The target is a PDZ domain-containing protein from Mesocestoides corti, possibly a single domain of it.

Target sequence: MKEPTCYTVNLTAEARGFGFSIRGGHERQQTPMFILRIEKGSPAFRNEKMQIGDEVLEINGTATAALTHAQVVRIVKLGGSHIRLKLRRVSTCTYDLSF

Starting nanobody binder, numbered sequentially rather than by an antibody scheme: EVQLVESGGGLVQPGGSLRLSCAASDYISSIDNTGWYRQAPGKGREFVAAIDTGGSTIYADSVKGRFTISRDNSKNTVYLQMNSLRAEDTAVYYCAALDTDRGDTLYWGQGTQVTVSS

The predicted pose of the binder on its target:
Amino acid sequence: MKEPTCYTVNLTAEARGFGFSIRGGHERQQTPMFILRIEKGSPAFRNEKMQIGDEVLEINGTATAALTHAQVVRIVKLGGSHIRLKLRRVSTCTYDLSF
Amino acid sequence: EVQLVESGGGLVQPGGSLRLSCAASDYISSIDNTGWYRQAPGKGREFVAAIDTGGSTIYADSVKGRFTISRDNSKNTVYLQMNSLRAEDTAVYYCAALDTDRGDTLYWGQGTQVTVSS
């Protein structure tokens, strides 16, 4: 089992945005937040570090653990064309192997 | 065009207080989602606080318990009360507002300097 690793990415939006989506949030015991989708050819895709399923720990310096999905979207929109993400690579091997 | 005007920045000693204001020009009928970002020298911009028209607030962990965001709808103005200021709060503070009535148009002020130094 590999230990989780944390990393930081900085993205600058283009006409179509940053190119990722997130799922999760605090409002209905749906924590943690994670990367759901990465659009091919986007800033998030060309970053090459981000992967679907990575946990989103911080957005623009703010921890996500106590935030709802709507609150996170609001922070992102107010931040304009720049976003800084702190991410954690979460191993799925233990979960997959438990079957 | 809509303009946001920040005021209230300045020099203050550690442990001191400042109150920032963010007022919109007469061309915005309302400010729906307003927040503050800050940028210290040599660092990226970071989120500070936000408030919506219903009064729901969000705070960065680094400022919770010390900063309070509030809004006065009669003046179309949002305030950031900053208490117990620390040296690491030194930054240019930017007001940002999202006008959801105009397709999520984003406005940013020019910023106000806050310096916490003894």

All structures and outcomes here are computed predictions, and none has been confirmed by experiment.

## Step 1: Asn33, Thr100, Leu106

If the binder undergoes Asn33 to Leu, Thr100 to Ser and Leu106 to Ala, its complex with the target is predicted to form more readily. In CDR1, Asn33 rests against target Arg74, while Leu33 also reaches Leu78 on the same helix, plausibly a good nonpolar match. In CDR3, Ala106 keeps the contact with target Leu78, and position 100 has no stable partner before or after.

Binder Asp32 gains a salt bridge to target Arg74, and binder Ala96 meets target Leu78, while binder Asp52 and Ile58 stop packing against that arginine. No single swap can take the credit. All three carry forward into the reference, the best design so far.

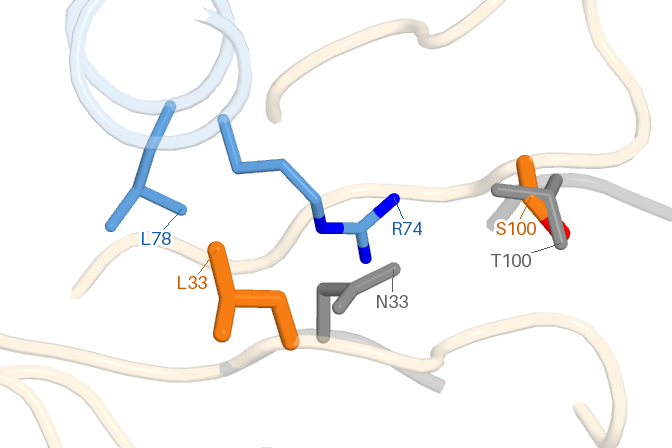
Asn33 to Leu and Thr100 to Ser with target Arg74 and Leu78, showing old side chains in gray, new ones in orange and target residues in blue. Only one of the repeated predictions is pictured each time, with dashes for its possible hydrogen bonds; some don't hold up in repeat predictions, and the text doesn't count them.

## Step 2: Leu33, Ala97, Ala106

If Leu33 to Asp, Ala97 to Phe and Ala106 to Asp were made, predicted binding would be severely compromised. All three binder positions border target Leu78, Ala97 only marginally, and the variant has no reliable placement. Surrounding a leucine with carboxylates probably costs them their hydration with little in return. The reference stays.

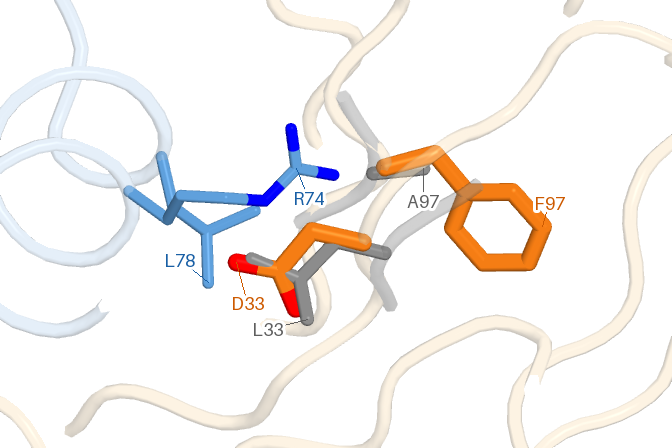
Leu33 to Asp and Ala97 to Phe, overlaid on the reference pose with target Arg74 and Leu78.

## Step 3: Asp32, Ala96

Entry — Asp32 to Glu and Ala96 to Trp: a large predicted regression from the reference. Binder Asp32 pairs with target Arg74, and binder Ala96 lies against target Leu78. The new contacts cannot be assigned with confidence. Glutamate preserves the charge, so crowding by the much larger tryptophan seems the likelier cause.

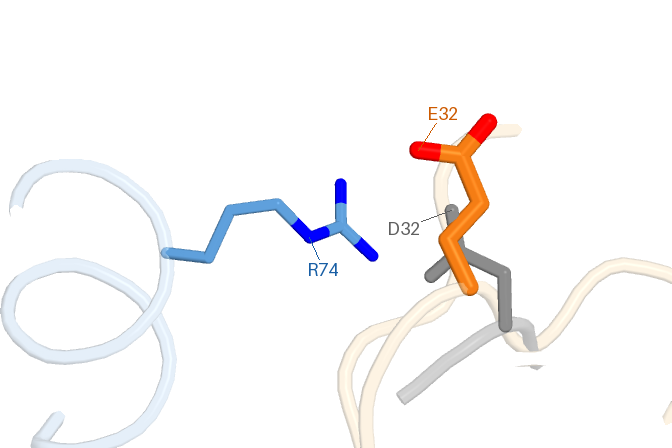
Asp32 to Glu, overlaid on the reference pose with target Arg74.

## Step 4: Asp32, Leu33, Ala97

With Asp32 to Lys, Leu33 to Ser and Ala97 to Phe, the modelled interaction loses much of its strength against the reference. No dependable pose emerges, so the explanation rests on the old contacts. Lysine would put a like charge beside target Arg74, serine would cover less of target Leu78, and phenylalanine may not fit where alanine sits.

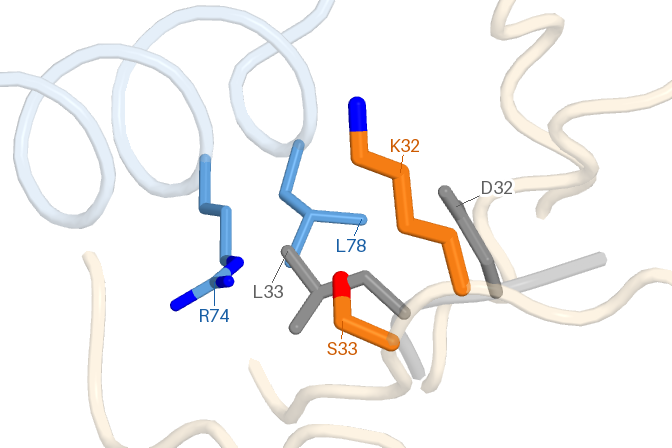
Leu33 to Ser and Asp32 to Lys with target Arg74 and Leu78.

## Step 5: Ile58, Leu98

Swapping Ile58 to Ala and Leu98 to Phe is predicted to be a major setback. In the reference, Ile58 of CDR2 lies across target Gln71 and Ile75, and Leu98 of CDR3 leans on target Lys77. The variant's docking is uncertain. Alanine may leave a gap over the helix, and a rigid ring may suit the lysine's flank less well than leucine does.

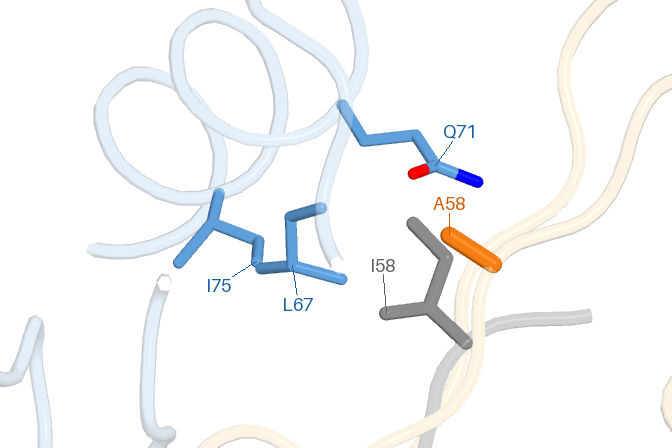
Ile58 to Ala with target Leu67, Gln71 and Ile75.

## Step 6: Leu33, Thr57

As for Leu33 to Arg and Thr57 to Lys, the binder is expected to bind far worse. It finds no convincing position on the target. An arginine at 33 would face target Arg74 and Leu78, probably repelled by the first and poorly matched to the second. Binder Thr57 only grazes target Gln71, so its part is unclear.

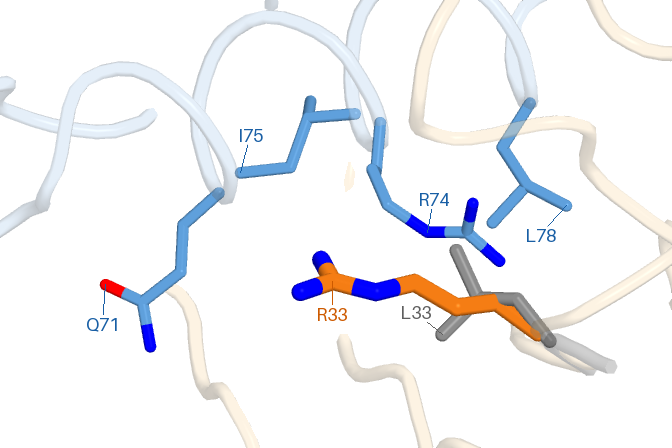
Leu33 to Arg, overlaid on the reference pose with target Gln71, Arg74, Ile75 and Leu78.

## Step 7: Gly35, Tyr59

If the binder takes Gly35 to Leu and Tyr59 to His, the complex is predicted to form far less readily. Binder Gly35 just brushes target Leu78, as binder Tyr59 does target Thr62, and the variant's arrangement is unresolved. Such light contacts explain little, though glycine's lack of a side chain may leave room that the target helix needs.

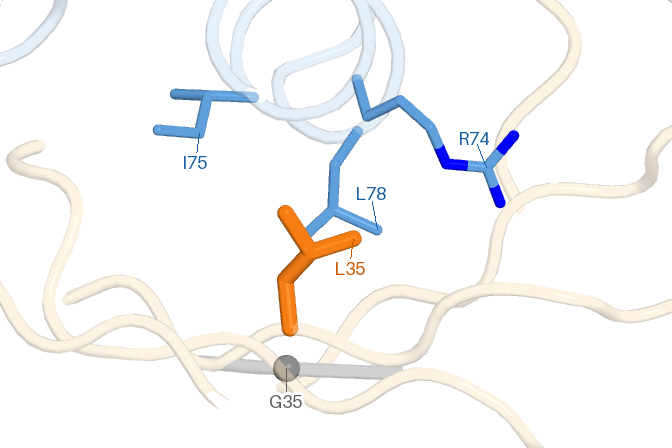
Gly35 to Leu, overlaid on the reference pose with target Arg74, Ile75 and Leu78.

## Step 8: Ala97, Leu98

If Ala97 to Leu and Leu98 to Val were made, modelled binding would be badly compromised. The swaps add bulk at the edge of target Leu78 and shorten the side chain lying along target Lys77. With no trustworthy pose to inspect, a distorted CDR3 base is only a possible explanation.

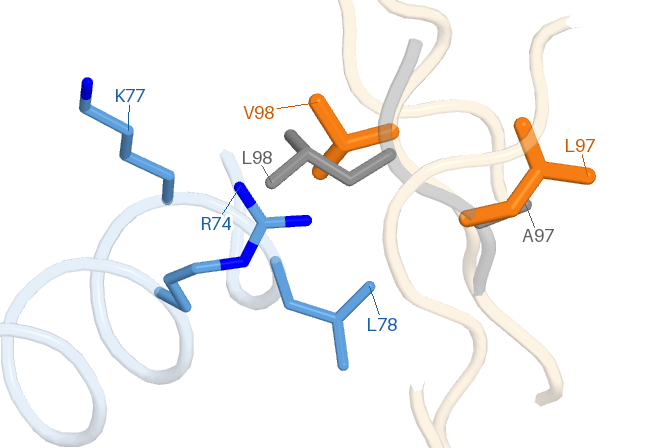
Leu98 to Val and Ala97 to Leu, overlaid on the reference pose with target Arg74, Lys77 and Leu78.

## Step 9: Ala50, Ile58

Entry — Ala50 to Ser and Ile58 to Pro: a steep computed regression from the reference. Binder Ala50 skims target Leu78, and binder Ile58 covers target Gln71 and Ile75. The variant cannot be placed reliably. Proline removes a backbone hydrogen-bond donor and may deform CDR2, while serine brings a hydroxyl toward a nonpolar surface.

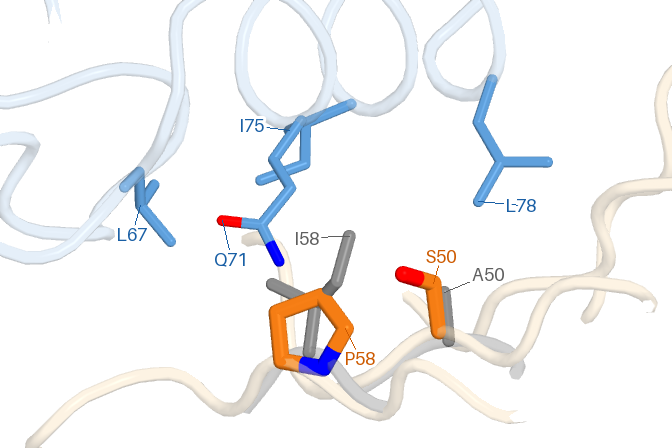
Ile58 to Pro and Ala50 to Ser, overlaid on the reference pose with target Leu67, Gln71, Ile75 and Leu78.

## Step 10: Ile28, Asp101

With Ile28 to Thr and Asp101 to Lys, the predicted interaction gains strength over the reference. Neither position, in CDR1 and CDR3 respectively, touches the target consistently before or after. Elsewhere, binder framework Arg45 gains a backbone hydrogen bond to Arg84 on a target strand. Direct contacts at the swapped sites do not explain the gain. Both swaps carry forward into the new reference.

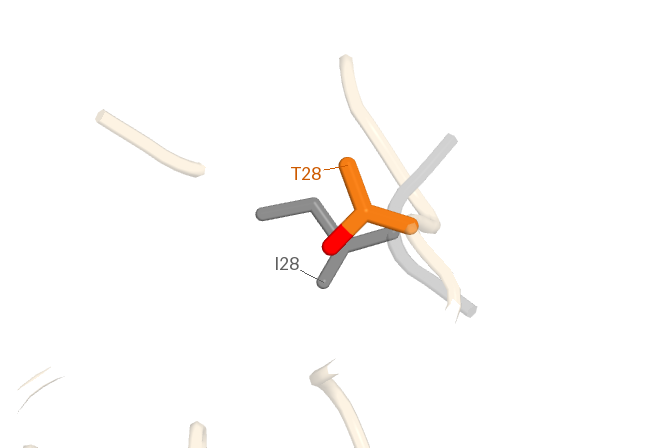
Ile28 to Thr, with no target residue near enough to draw.

## Step 11: Leu98, Lys101, Ala106

Combining Leu98 to Phe, Lys101 to Asp and Ala106 to Leu is expected to be a severe setback. No credible complex is modelled. Two swaps restore starting residues, one without a stable target contact and one beside target Leu78. Phenylalanine replaces the leucine on target Lys77, as in step 5, which makes it a suspect, although neither step tests it alone.

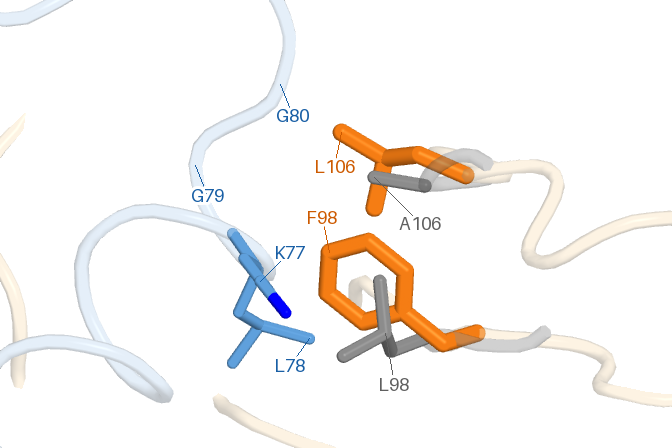
Leu98 to Phe and Ala106 to Leu, overlaid on the reference pose with target Lys77, Leu78, Gly79 and Gly80.

## Step 12: Leu33, Leu98

As for Leu33 to Trp and Leu98 to Val, the binder ends up with far worse predicted binding. Trp33 still meets target Arg74 and Leu78, and Val98 touches target Leu78 as well as Lys77. However, binder Ala96 and Ala106 lose that leucine, and binder Asp32 loses the backbone hydrogen bond it makes to target Arg74 in the current reference. The large indole may prop the helix away from its other partners.

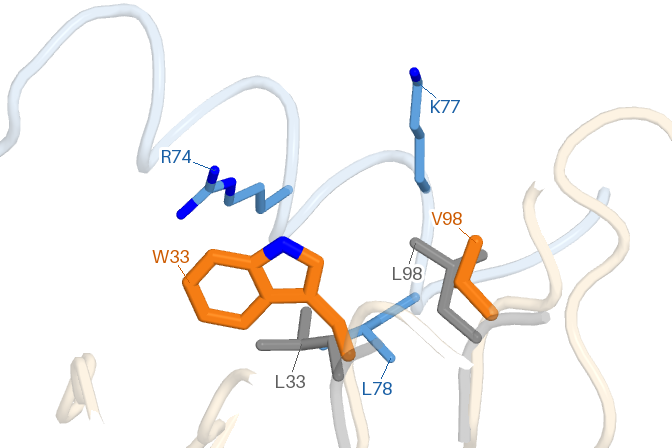
Leu33 to Trp and Leu98 to Val with target Arg74, Lys77 and Leu78.

## Step 13: Ala97, Leu98, Ala106

If the binder undergoes Ala97 to Leu, Leu98 to Ile and Ala106 to Ile, the complex is expected to form much less readily. The old residues line target Lys77 and Leu78, and where the new ones sit is uncertain. All remain nonpolar, so added volume or altered branching is the probable difficulty.

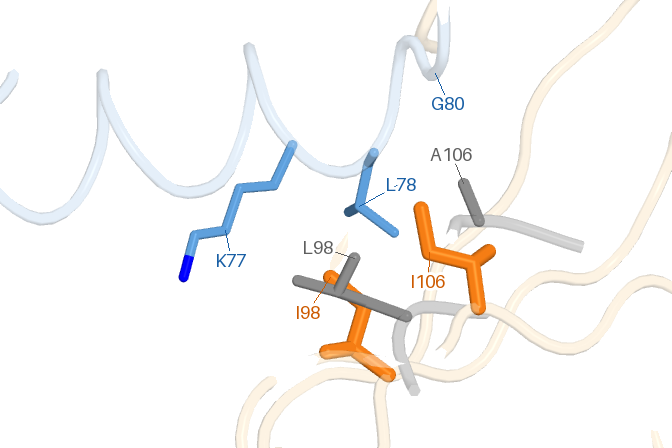
Ala106 to Ile and Leu98 to Ile with target Lys77, Leu78 and Gly80.

## Step 14: Gly35, Ala96, Asp104

If Gly35 to Leu, Ala96 to Pro and Asp104 to Asn were made, computed binding would suffer greatly. Binder Asp104 forms a salt bridge with target Lys77, which the neutral Asn104 hardly reaches. Pro96 retains contact with target Leu78, and Leu35 presses on target Ile75.

The binder also shifts: its Phe47 picks up target Gly61, its Asp32 loses the bond to target Arg74, and its Leu33 leaves target Arg74 and Leu78. Both the missing charge and the bulk at 35 may contribute.

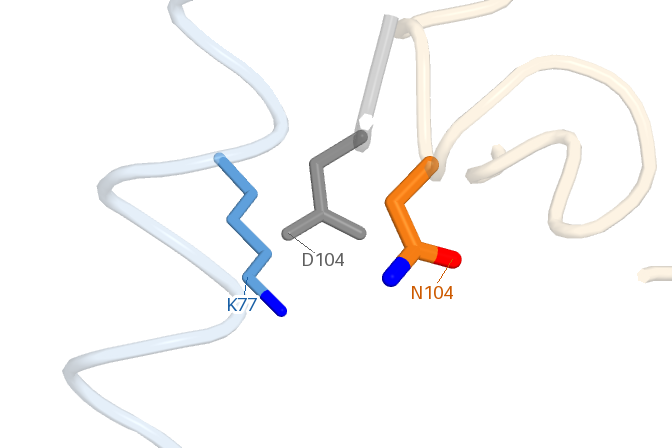
Asp104 to Asn with target Lys77.

## Step 15: Asp32, Asp52, Ile58

Entry — Asp32 to Gly, Asp52 to Leu and Ile58 to Arg: a large predicted regression from the reference. The variant settles into no clear pose. It lacks both acids near target Arg74, including the salt-bridging Asp52, and puts a positive charge where isoleucine covers target Gln71 and Ile75. Poor charge matching is a reasonable inference.

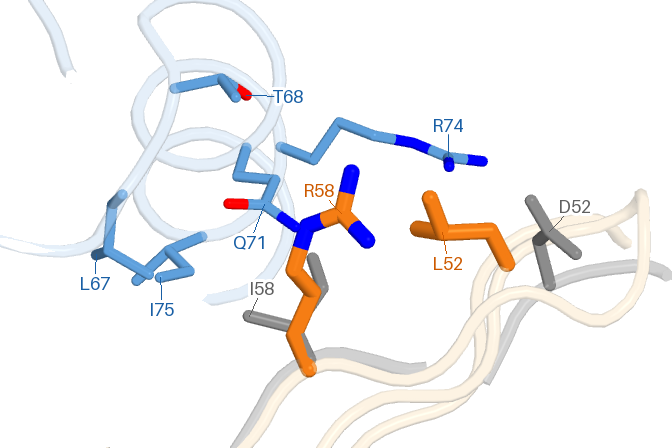
Ile58 to Arg and Asp52 to Leu, overlaid on the reference pose with target Gln71, Arg74 and Ile75.

## Step 16: Leu33, Lys101, Ala106

With Leu33 to Asn, Lys101 to Asp and Ala106 to Leu, the modelled interaction loses strength against the reference. All three swaps restore starting residues. Asn33 touches target Arg74 and Leu78 and hydrogen-bonds to the arginine's backbone, Leu106 stays on target Leu78, and Asp101 has no stable partner.

Binder Ser56 and Ile58 gain contacts with target Arg74, but binder Asp32 loses its bond there. Binder Ala96 leaves target Leu78, and binder Asp104 no longer packs closely against target Lys77. The added hydrogen bonds apparently do not make up for these losses. The decline is milder than in step 11, which shares two swaps, adding to the suspicion of Phe98.

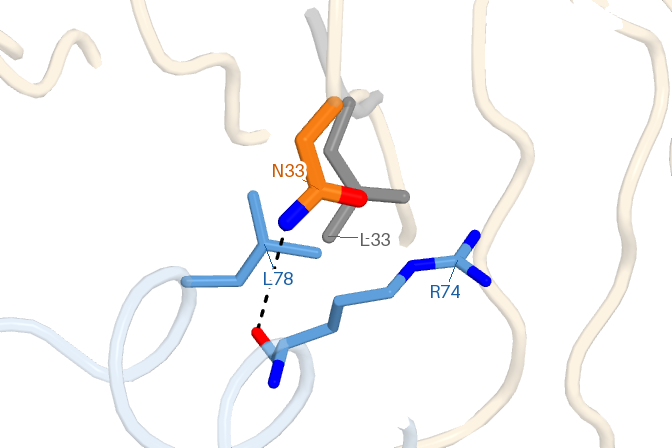
Leu33 to Asn with target Arg74 and Leu78.

## The resulting design

The best design is the step 10 reference, carrying Ile28 to Thr, Asn33 to Leu, Thr100 to Ser, Asp101 to Lys and Leu106 to Ala. It is predicted to bind far better than the start, with moderate confidence in the modelled interface.

Final sequence: EVQLVESGGGLVQPGGSLRLSCAASDYTSSIDLTGWYRQAPGKGREFVAAIDTGGSTIYADSVKGRFTISRDNSKNTVYLQMNSLRAEDTAVYYCAALDSKRGDTAYWGQGTQVTVSS

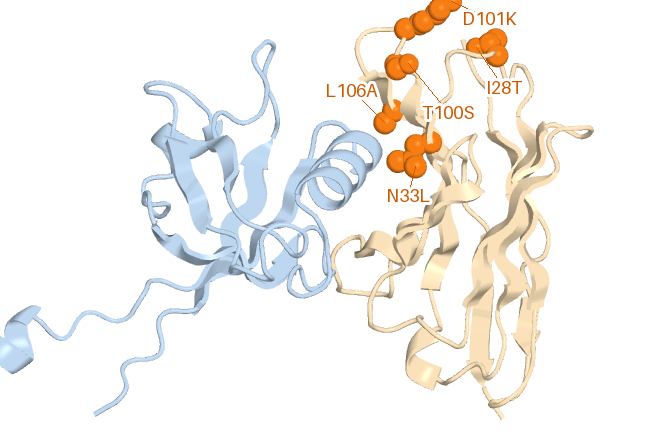
The whole final complex, with the target in pale blue, the binder in pale orange and side chains that differ from the start as orange spheres.

## What the target wants

The predictions favor a close nonpolar fit along the target helix from Gln71 to Gly79. Target Leu78 is best served by a medium-sized leucine at binder position 33, with small residues at 35, 96, 97 and 106. Binder Ile58 covers target Gln71 and Ile75, and binder Leu98 flanks target Lys77. Acids suit the helix's positive charges, with binder Asp32 and Asp52 at target Arg74 and binder Asp104 at target Lys77.

The binder's framework also carries the interface, although these positions are untested. Tyr37 and Phe47 hydrogen-bond with target Asn60, and Trp108 with the backbone of target Leu78. Binder Thr28 and Lys101 are favored as a pair, for no evident contact reason.

Because every step combines swaps, individual preferences remain inferences. Taken together, the predictions argue against charge or extra bulk around target Leu78, against positive residues facing target Arg74, and against giving up the binder's interface acids or the aliphatic shapes of Ile58 and Leu98.